The target is a rhodanese domain-containing protein from Candida, and the binder is a 93-residue helical minibinder.

Target sequence: MTKIYSFSDLRFISRKTLKNWIQNGLSPSGKFLVIDVRDSDYIGGHIKNSINLPSNTFYDFLPNLYKKLYDDNIKVVVFHCMLSQSRGPSATLKFLRGIEEINQLEIKEHANNIDVFVLKGGFSKWQQDYGLDKSLTDNYNEEIWKFGME

Starting binder: DEFSLAQLRIYFRIFRRSIEKYRRGERELDAEEIKFMVRFIRYYLKVLEKDPGAKPEEIEEARRAVRLAKRFFRKQARRERKRLRKEGRKKRR

Here is the predicted structure of the unmutated complex.
């Protein structure tokens, strides 16, 4: 039994898979929750029904998150940021490593049985395919996304 | 829903402050956060350039902010690439 997680231990799901879960209202394992850890780059749209827990304060909210997942009987959690290459994976690692610190046994046992994923490609890839679809994306501002580095 | 010009000005000030804190070492931003700020400020600049009421100093401030944010994006992206190369060298058996 190892309690040391690294980036290579993280599981990823595709945006197509998550789209299907949203359209069905459920994952194959049951209720799911999407956690968006973007901070200042959160404006301009977000995945339908996701909650925003900015990465810079994420650790402080972890105890409340574990309780919410238990109370709502959530079976799957999907973390993401803009690209899911740094902030998303980091928050996922903090979540996984923090389970051992949970004091309440039933909440801890629930958290240990949650399927935890990172959304591959983050919101950047999500909005390319699904930004304009109001059943999949909330508060999308197309104009911001028309601009790049040039 | 499009942002109003008033909303764009508010977010511009927030992003300018965030970039300044990053420059001073008081805040961390990853390269993708900075890239998004460049994207937003360019959009804001486009709106200002089309607005007959926009003052020249406001437009020039936004132009300088785009240039500054692009510079910091390149700096931060280089730092992140360097970190990934070091992590690749630390592979364990």
């Amino acid at each position: 039994m190892t309690k040391i997680y690294s980036f290579s231990d993280l599981r990823f799901i595709s945006r197509k898979t998550l789209k299907n879960w949203i359209q069905n209202g459920l994952s194959p394992s049951g209720k799911f929750l999407v956690i968006d850890v973007r901070d200042s780059d959160y404006i301009g749209g977000h995945i339908k029904n996701s909650i925003n827990l900015p990465s810079n304060t994420f650790y402080d909210f972890l105890p409340n998150l574990y309780k919410k997942l238990y109370d709502d009987n959530i079976k799957v959690v999907v973390f993401h940021c803009m690209l899911s290459q740094s902030r998303g994976p980091s928050a996922t690692l903090k979540f996984l490593r923090g389970i051992e610190e949970i004091n309440q046994l039933e909440i801890k046992e629930h958290a240990n049985n949650i399927d935890v994923f990172v959304l591959k490609g983050g919101f950047s890839k999500w909005q390319q395919d699904y930004g304009l679809d109001k059943s999949l994306t909330d508060n999308y501002n197309e104009e911001i996304w028309k601009f790049g580095m040039e | 829903d499009e942002f109003s010009l008033a909303q764009l000005r508010i977010y511009f000030r927030i992003f300018r402050r965030s970039i300044e804190k990053y420059r001073r070492g008081e805040r961390e931003l990853d390269a993708e956060e900075i890239k998004f700020m460049v994207r937003f400020i360019r959009y804001y600049l486009k709106v200002l350039e089309k607005d007959p009421g926009a003052k020249p100093e406001e437009i020039e401030e936004a132009r300088r902010a785009v240039r500054l944010a692009k510079r910091f994006f390149r700096k931060q992206a280089r730092r992140e690439r360097k970190r990934l190369r070091k992590e690749g060298r630390k592979k364990r058996r």

The target site is made mostly of loops. It includes an acidic stretch and a neighbouring isoleucine (D39 to I43), the segment C81 to R87, and a largely hydrophobic C-terminal region (E143 to E150). All structures and binding effects described here are computed, not measured. Swaps always refer to the binder, and each design is compared with the template, the best sequence up to that point.

## Design 1: K35Y, R39I, E80L

In binder helix 2, K35 lies against target M149, while R39 contacts target I144, W145 and F147 and hydrogen-bonds to the backbone of the last two. E80, in helix 3, has no stable contact. Predicted affinity increases, and this design becomes the template. Y35 reaches target M82, L83 and M149 and hydrogen-bonds to S124. I39 sits against target I144, W145, G148 and M149, and L80 meets Q85. Nonpolar side chains probably suit this hydrophobic patch better than charged ones.

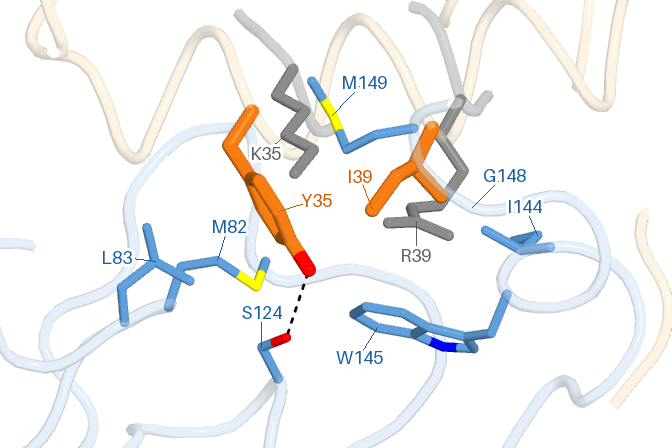
R39I and K35Y near target M82, L83, S124, I144, W145 and M149, with old side chains gray, new ones orange and target residues blue. Only one of the repeated predictions is pictured each time, with dashes for its possible hydrogen bonds; some don't hold up in repeat predictions, and the text doesn't count them.

## Design 2: F15L, E32L, E33A

F15, in helix 1, touches target S40 and I43. In helix 2, E32 hydrogen-bonds to the target backbone from M82 to S86 and forms a salt bridge with R87, while E33 lies against R87 near D39. The design is a much poorer predicted binder, with no reliable placement on the target. Leucine cannot accept the hydrogen bonds that E32 does, which may contribute.

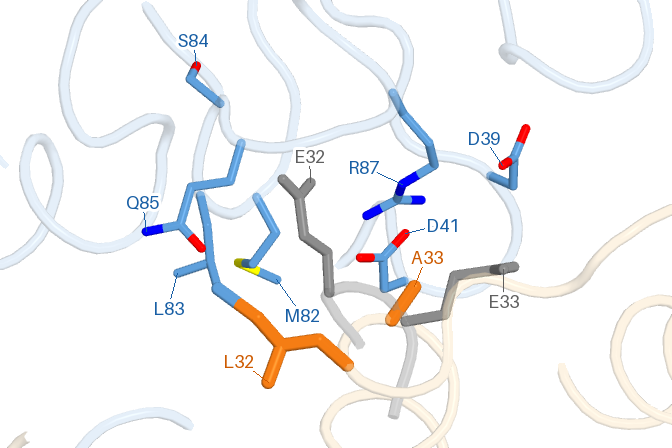
E32L and E33A beside target D39, D41, M82 to Q85 and R87.

## Design 3: Y11F, E33Y, R42P

Y11, in helix 1, rests on target I43, and E33 on target R87. R42, in helix 2, hydrogen-bonds to the backbone of target F147, G148 and E150. Predicted affinity falls sharply, and the binding mode is uncertain. Proline cannot donate those bonds and may also distort the helix.

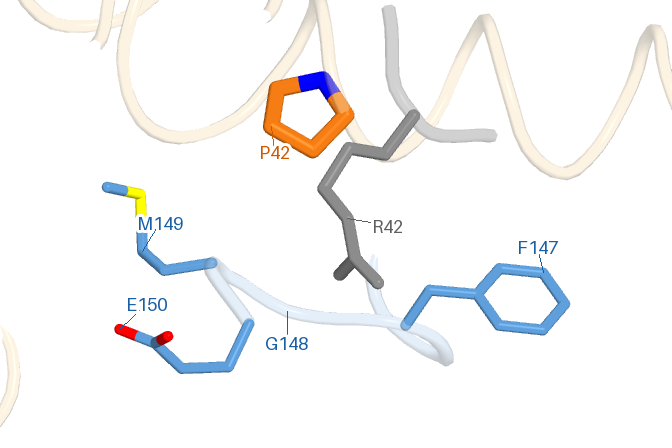
R42P, overlaid on the template's pose, near target F147 to E150.

## Design 4: D1G, F15Y, E32D

The backbone of binder D1 hydrogen-bonds to target N141, F15 touches target S40 and I43, and E32 grips the M82 to R87 segment. This design is predicted to bind better, and all three swaps carry forward. G1 keeps the backbone bond, and Y15 adds one to the backbone of target S40. The shorter D32 retains the R87 salt bridge and bonds to the M82 and L83 backbone, although it lies near target D41. The tyrosine hydroxyl is a plausible, but not isolated, source of the gain.

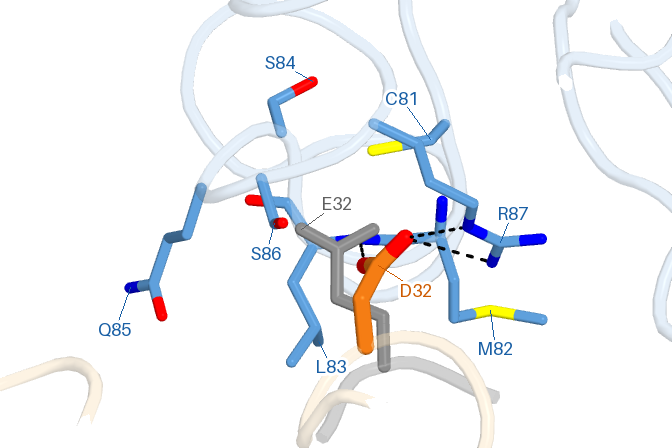
E32D beside target C81 to R87.

## Design 5: F3I, E33D, V38T

F3, in the binder's N-terminal loop, covers target I43, N141 and I144. E33 touches target R87, and V38, in helix 2, touches target M149. Predicted affinity is lower. I3 only grazes the same partners, while D33 forms a salt bridge with R87 and T38 still meets M149. Loss of the broad aromatic face at position 3 may outweigh the new ion pair.

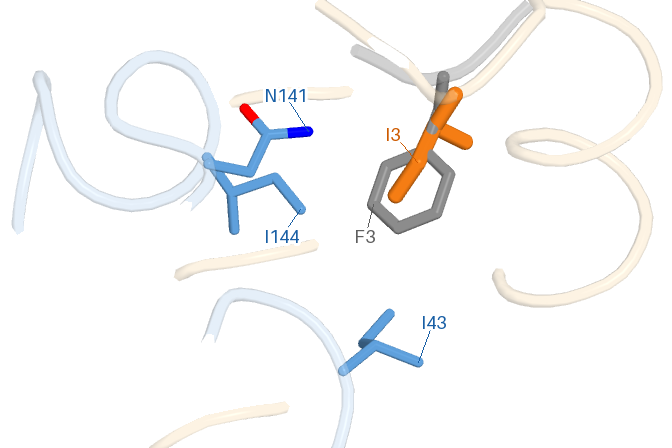
F3I near target I43, N141 and I144.

## Design 6: G1Q, F3S, Y35V

G1 bonds to target N141, F3 covers target I43 and I144, and Y35 spans target M82, L83, S124 and M149. The design is predicted to bind much worse. Q1 and V35 make no stable contact, S3 merely brushes N141, and binder R42 loses target F147. Removing two aromatic rings probably leaves both hydrophobic patches poorly covered.

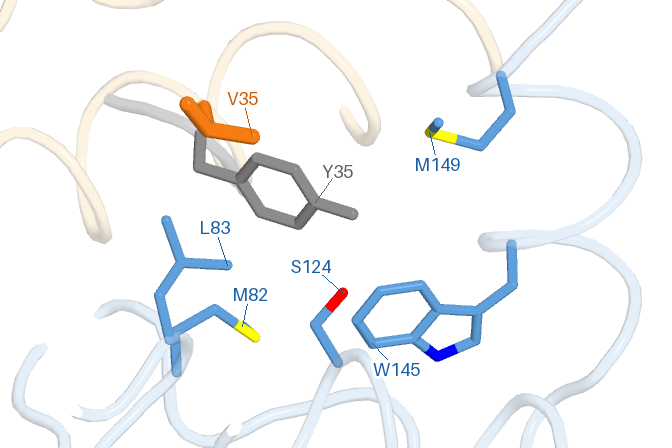
Y35V near target M82, L83, S124, W145 and M149.

## Design 7: E2K, R42K, K91F

In the binder's terminal loops, E2 grazes target N141 and K91 touches target S8. R42 lies along target F147 to E150, bonding to the backbone. Predicted affinity is essentially unchanged, and the template stays. K2 remains peripheral and F91 finds no partner. K42 no longer lies against F147 or M149 but bonds to the backbone of F147, G148 and E150, suggesting that either long, positively charged donor can serve.

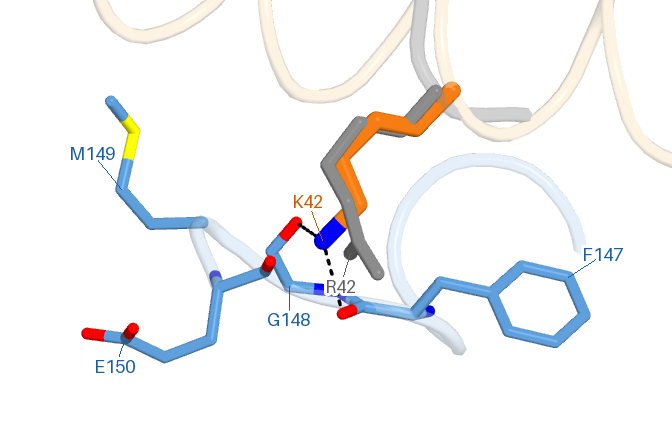
R42K beside target F147 to E150.

## Design 8: F36W, I39S, Y43W

All three positions are in helix 2. F36 nestles among target D41, I43, M82, I144 and W145. I39 contacts target I144, W145, G148 and M149, and Y43 contacts target E143, I144 and F147. Predicted affinity decreases greatly, and no dependable pose emerges. Tryptophan may be too bulky for the space F36 fills, while serine offers little nonpolar surface.

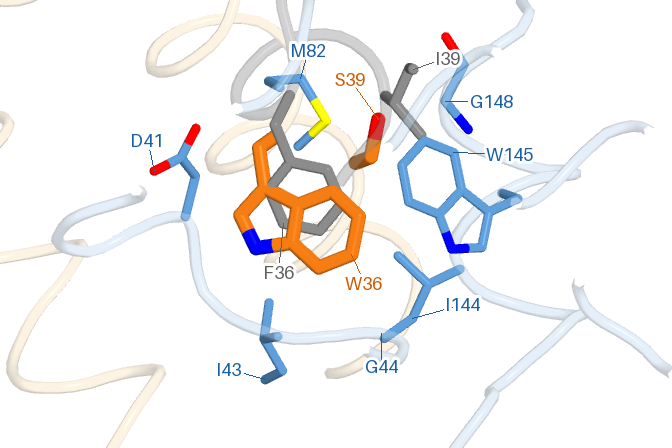
F36W and I39S among target D41, I43, M82, I144, W145 and G148.

## Design 9: F3L, F36I, Y43N

Binder F3, F36 and Y43 all touch target I144, with the first two also meeting target I43 and the third F147. The result is a far poorer predicted binder whose position on the target is unresolved. Three rings are lost together, which probably strips much of the packing around I144.

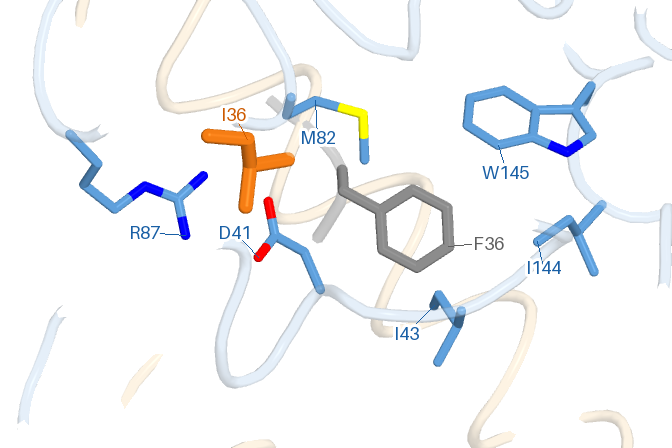
F36I among target D41, I43, M82, R87, I144 and W145.

## Design 10: F36V, R42M, K46M

F36 sits between target I43, M82, I144 and W145, R42 bonds to the target's C-terminal backbone, and K46, further along helix 2, rests on target F147. Predicted affinity is much lower, and the binder adopts a different pose. V36 reaches only target D41 and M82. M42 lies on target I144 and F147, and M46 on E143 and I144. These contacts apparently cannot replace the ring and the hydrogen bonds.

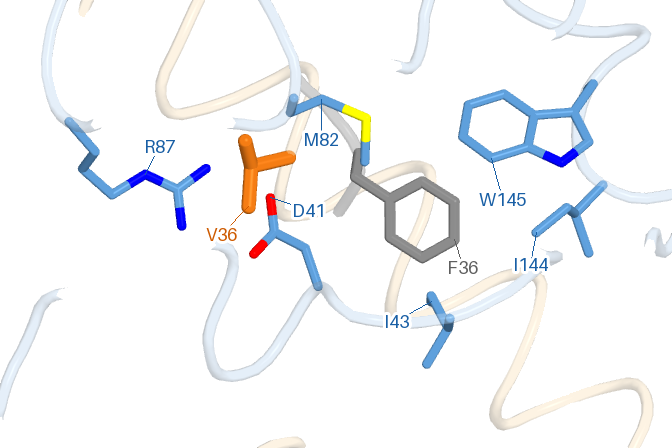
F36V among target D41, I43, M82, R87, I144 and W145.

## Design 11: Y35S, Y43H, K46M

Y35 bridges target M82, L83 and M149 and bonds to S124, while Y43 and K46 both touch target F147. This design is predicted to bind far worse. S35 barely reaches its neighbours. H43 gains a bond to the backbone of target E143 but loses F147, which M46 still contacts. Reduced hydrophobic coverage at positions 35 and 43 is a likely cause.

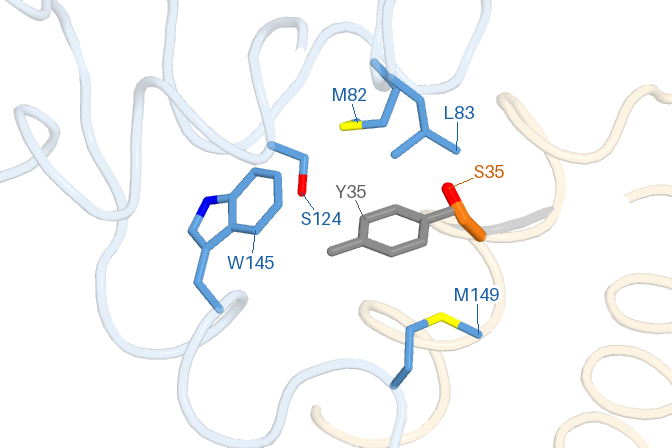
Y35S near target M82, L83, S124, W145 and M149.

## Design 12: S18L, D30P, R92P

D30, in the loop before helix 2, hydrogen-bonds to target S86. Neither S18, in helix 1, nor R92, in the binder's tail, has a stable contact. Predicted affinity increases, making this the new template. P30 rests on target R87, P92 meets target F12, and L18 brushes target S40. Binder E33 also gains hydrogen bonds to S40. The prolines may help by adding nonpolar contact and stiffening their loops.

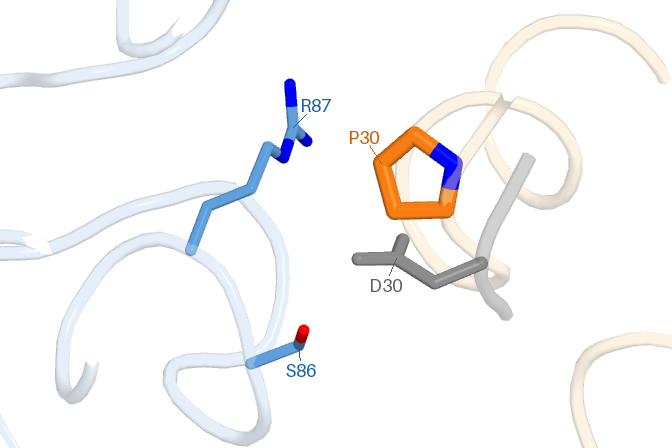
D30P beside target S86 and R87.

## Design 13: D32Y, L80H, R93W

D32 bonds to the backbone of target M82 and L83 and pairs with R87. L80 only grazes target Q85 and S86, and the terminal R93 grazes target K120. The design is a much poorer predicted binder and cannot be placed with confidence. As in design 2, position 32 loses its carboxylate, suggesting that this target loop favors a compact acidic group.

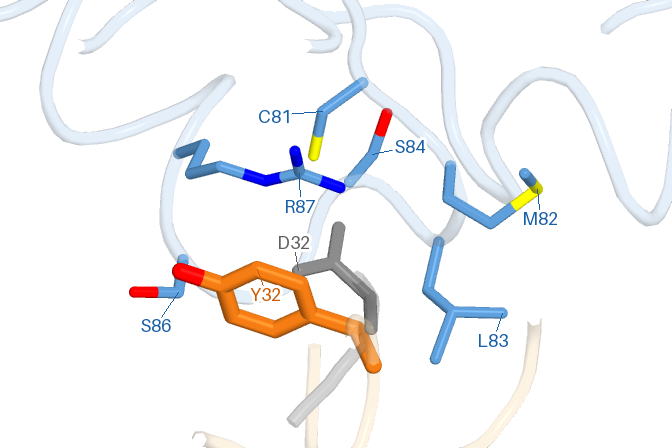
D32Y beside target C81 to S84, S86 and R87.

## Design 14: Y35A, R89G, P92R

Y35 contacts target M82, L83, S124 and M149. In the binder's tail, R89 touches target F7 and P89 and bonds to the Q85 backbone, while P92 touches target F12. Predicted affinity decreases. A35 scarcely reaches M149, and G89 and R92 have no stable partners. Either loss could be responsible. The decline is milder than with valine or serine at position 35, perhaps because those designs also removed a second ring.

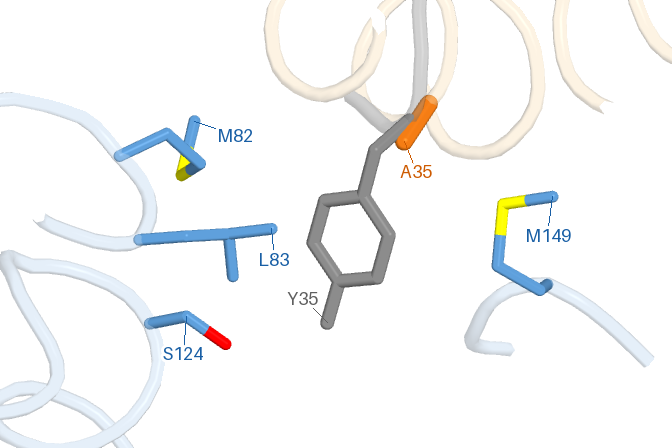
Y35A near target M82, L83, S124 and M149.

## Design 15: R27L, R42Y, L84E

Binder R27, in a loop, and L84, in helix 3, lightly touch target N56 and Q85, respectively. R42 bonds to the backbone of target F147, G148 and E150. The design is predicted to bind much worse, and its pose is unreliable. Position 42 is the likeliest cause, since tyrosine lacks arginine's charge and multiple donors.

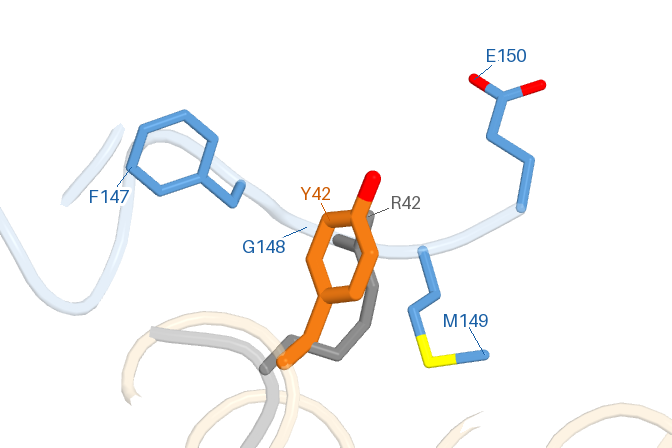
R42Y beside target F147 to E150.

## Design 16: L18F, V38A, R42E

L18 brushes target S40, V38 touches target M149, and R42 binds the target's C-terminal backbone. Predicted affinity drops steeply. F18 lies against S40 and A38 still meets M149, but E42 barely contacts F147 and G148, and binder R89 loses its partners. A carboxylate cannot donate to backbone carbonyls and may be repelled by the acidic end of the target.

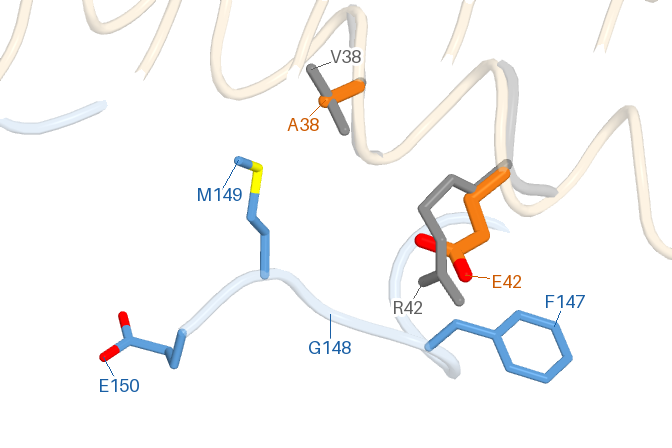
R42E and V38A near target F147 to E150.

## Design 17: F36I, F40I, R89H

Binder F36 and F40, one helical turn apart, share target I43 and I144, and R89 contacts target F7, Q85 and P89. Predicted affinity is far lower. I40 keeps both partners, but I36 loses I144 and H89 retains only F7. Binder Y35 also loses target M82, L83 and its bond to S124. The smaller, branched side chains may seat helix 2 less well.

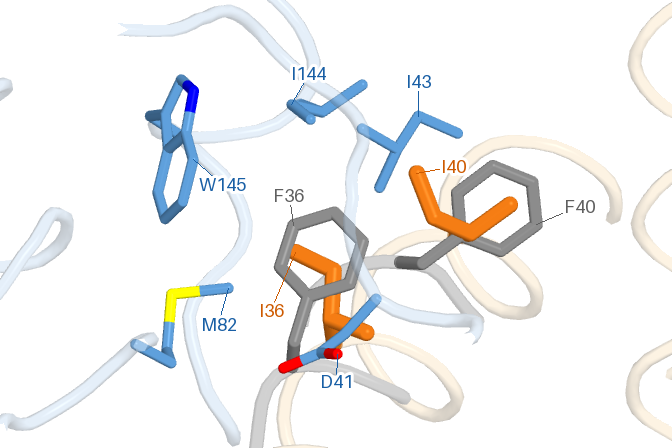
F36I and F40I among target D41, I43, M82, I144 and W145.

## Design 18: E33K, K46R, L80M

E33 bonds to target S40 and pairs with R87, despite lying near the acidic D39 and D41. K46 rests on target F147, and L80 grazes target Q85 and S86. This is a much poorer predicted binder. K33 exchanges the R87 salt bridge for one with D39, R46 keeps F147, and M80 meets S86. Elsewhere, binder F40, Y43 and R89 lose target I144, F147 and F7, respectively. The swapped residues' own contacts do not readily explain so large a decline.

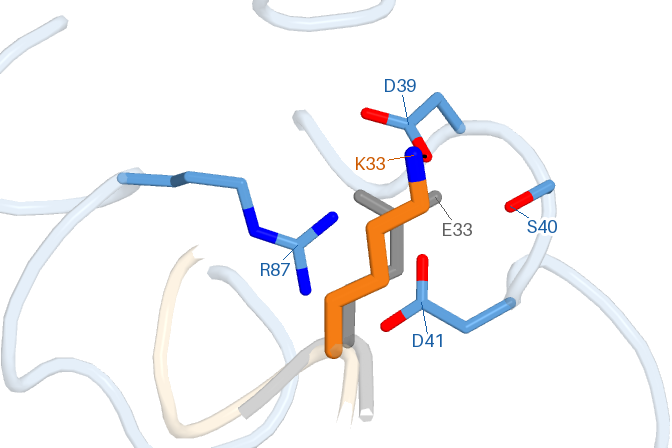
E33K among target D39, S40, D41 and R87.

## The resulting binder and the target's preferences

Design 12 is the best overall and is predicted to bind much better than the starting sequence, with a confidently modelled interface. It carries D1G, F15Y, S18L, D30P, E32D, K35Y, R39I, E80L and R92P.

Final binder: GEFSLAQLRIYFRIYRRLIEKYRRGERELPADEIYFMVIFIRYYLKVLEKDPGAKPEEIEEARRAVRLAKRFFRKQARRLRKRLRKEGRKKPR

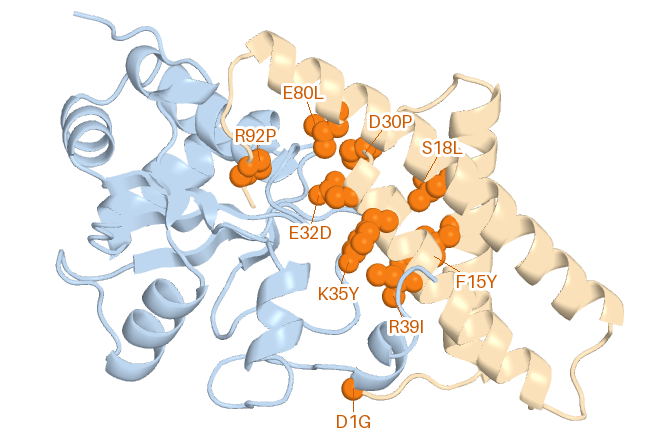
The final complex, with the target pale blue, the binder pale orange and side chains that differ from the start as orange spheres.

Because swaps come in threes, preferences at single positions are inferred. The predictions favor an interface carried by binder helix 2, with a hydrophobic centre. F36 fits among target I43, M82, I144 and W145, supported by I39, F40, Y43 and the N-terminal F3. Y35 spans target M82, L83 and M149 and bonds to S124.

Polar anchors flank this centre. The predictions favor an acidic residue at binder position 32, facing the target's M82 to R87 loop, and arginine or lysine at 42, facing the F147 to E150 backbone. The best design also keeps E33 and Y15 against target S40, P30 against R87, and R89 and P92 against target F7 and F12.

The predictions disfavor shrinking the rings at binder positions 3, 35 and 43, making F36 smaller or larger, and removing the charge at 32 or 42. They also give no support to reversing the charge at 33, even though target D39 offers a salt bridge.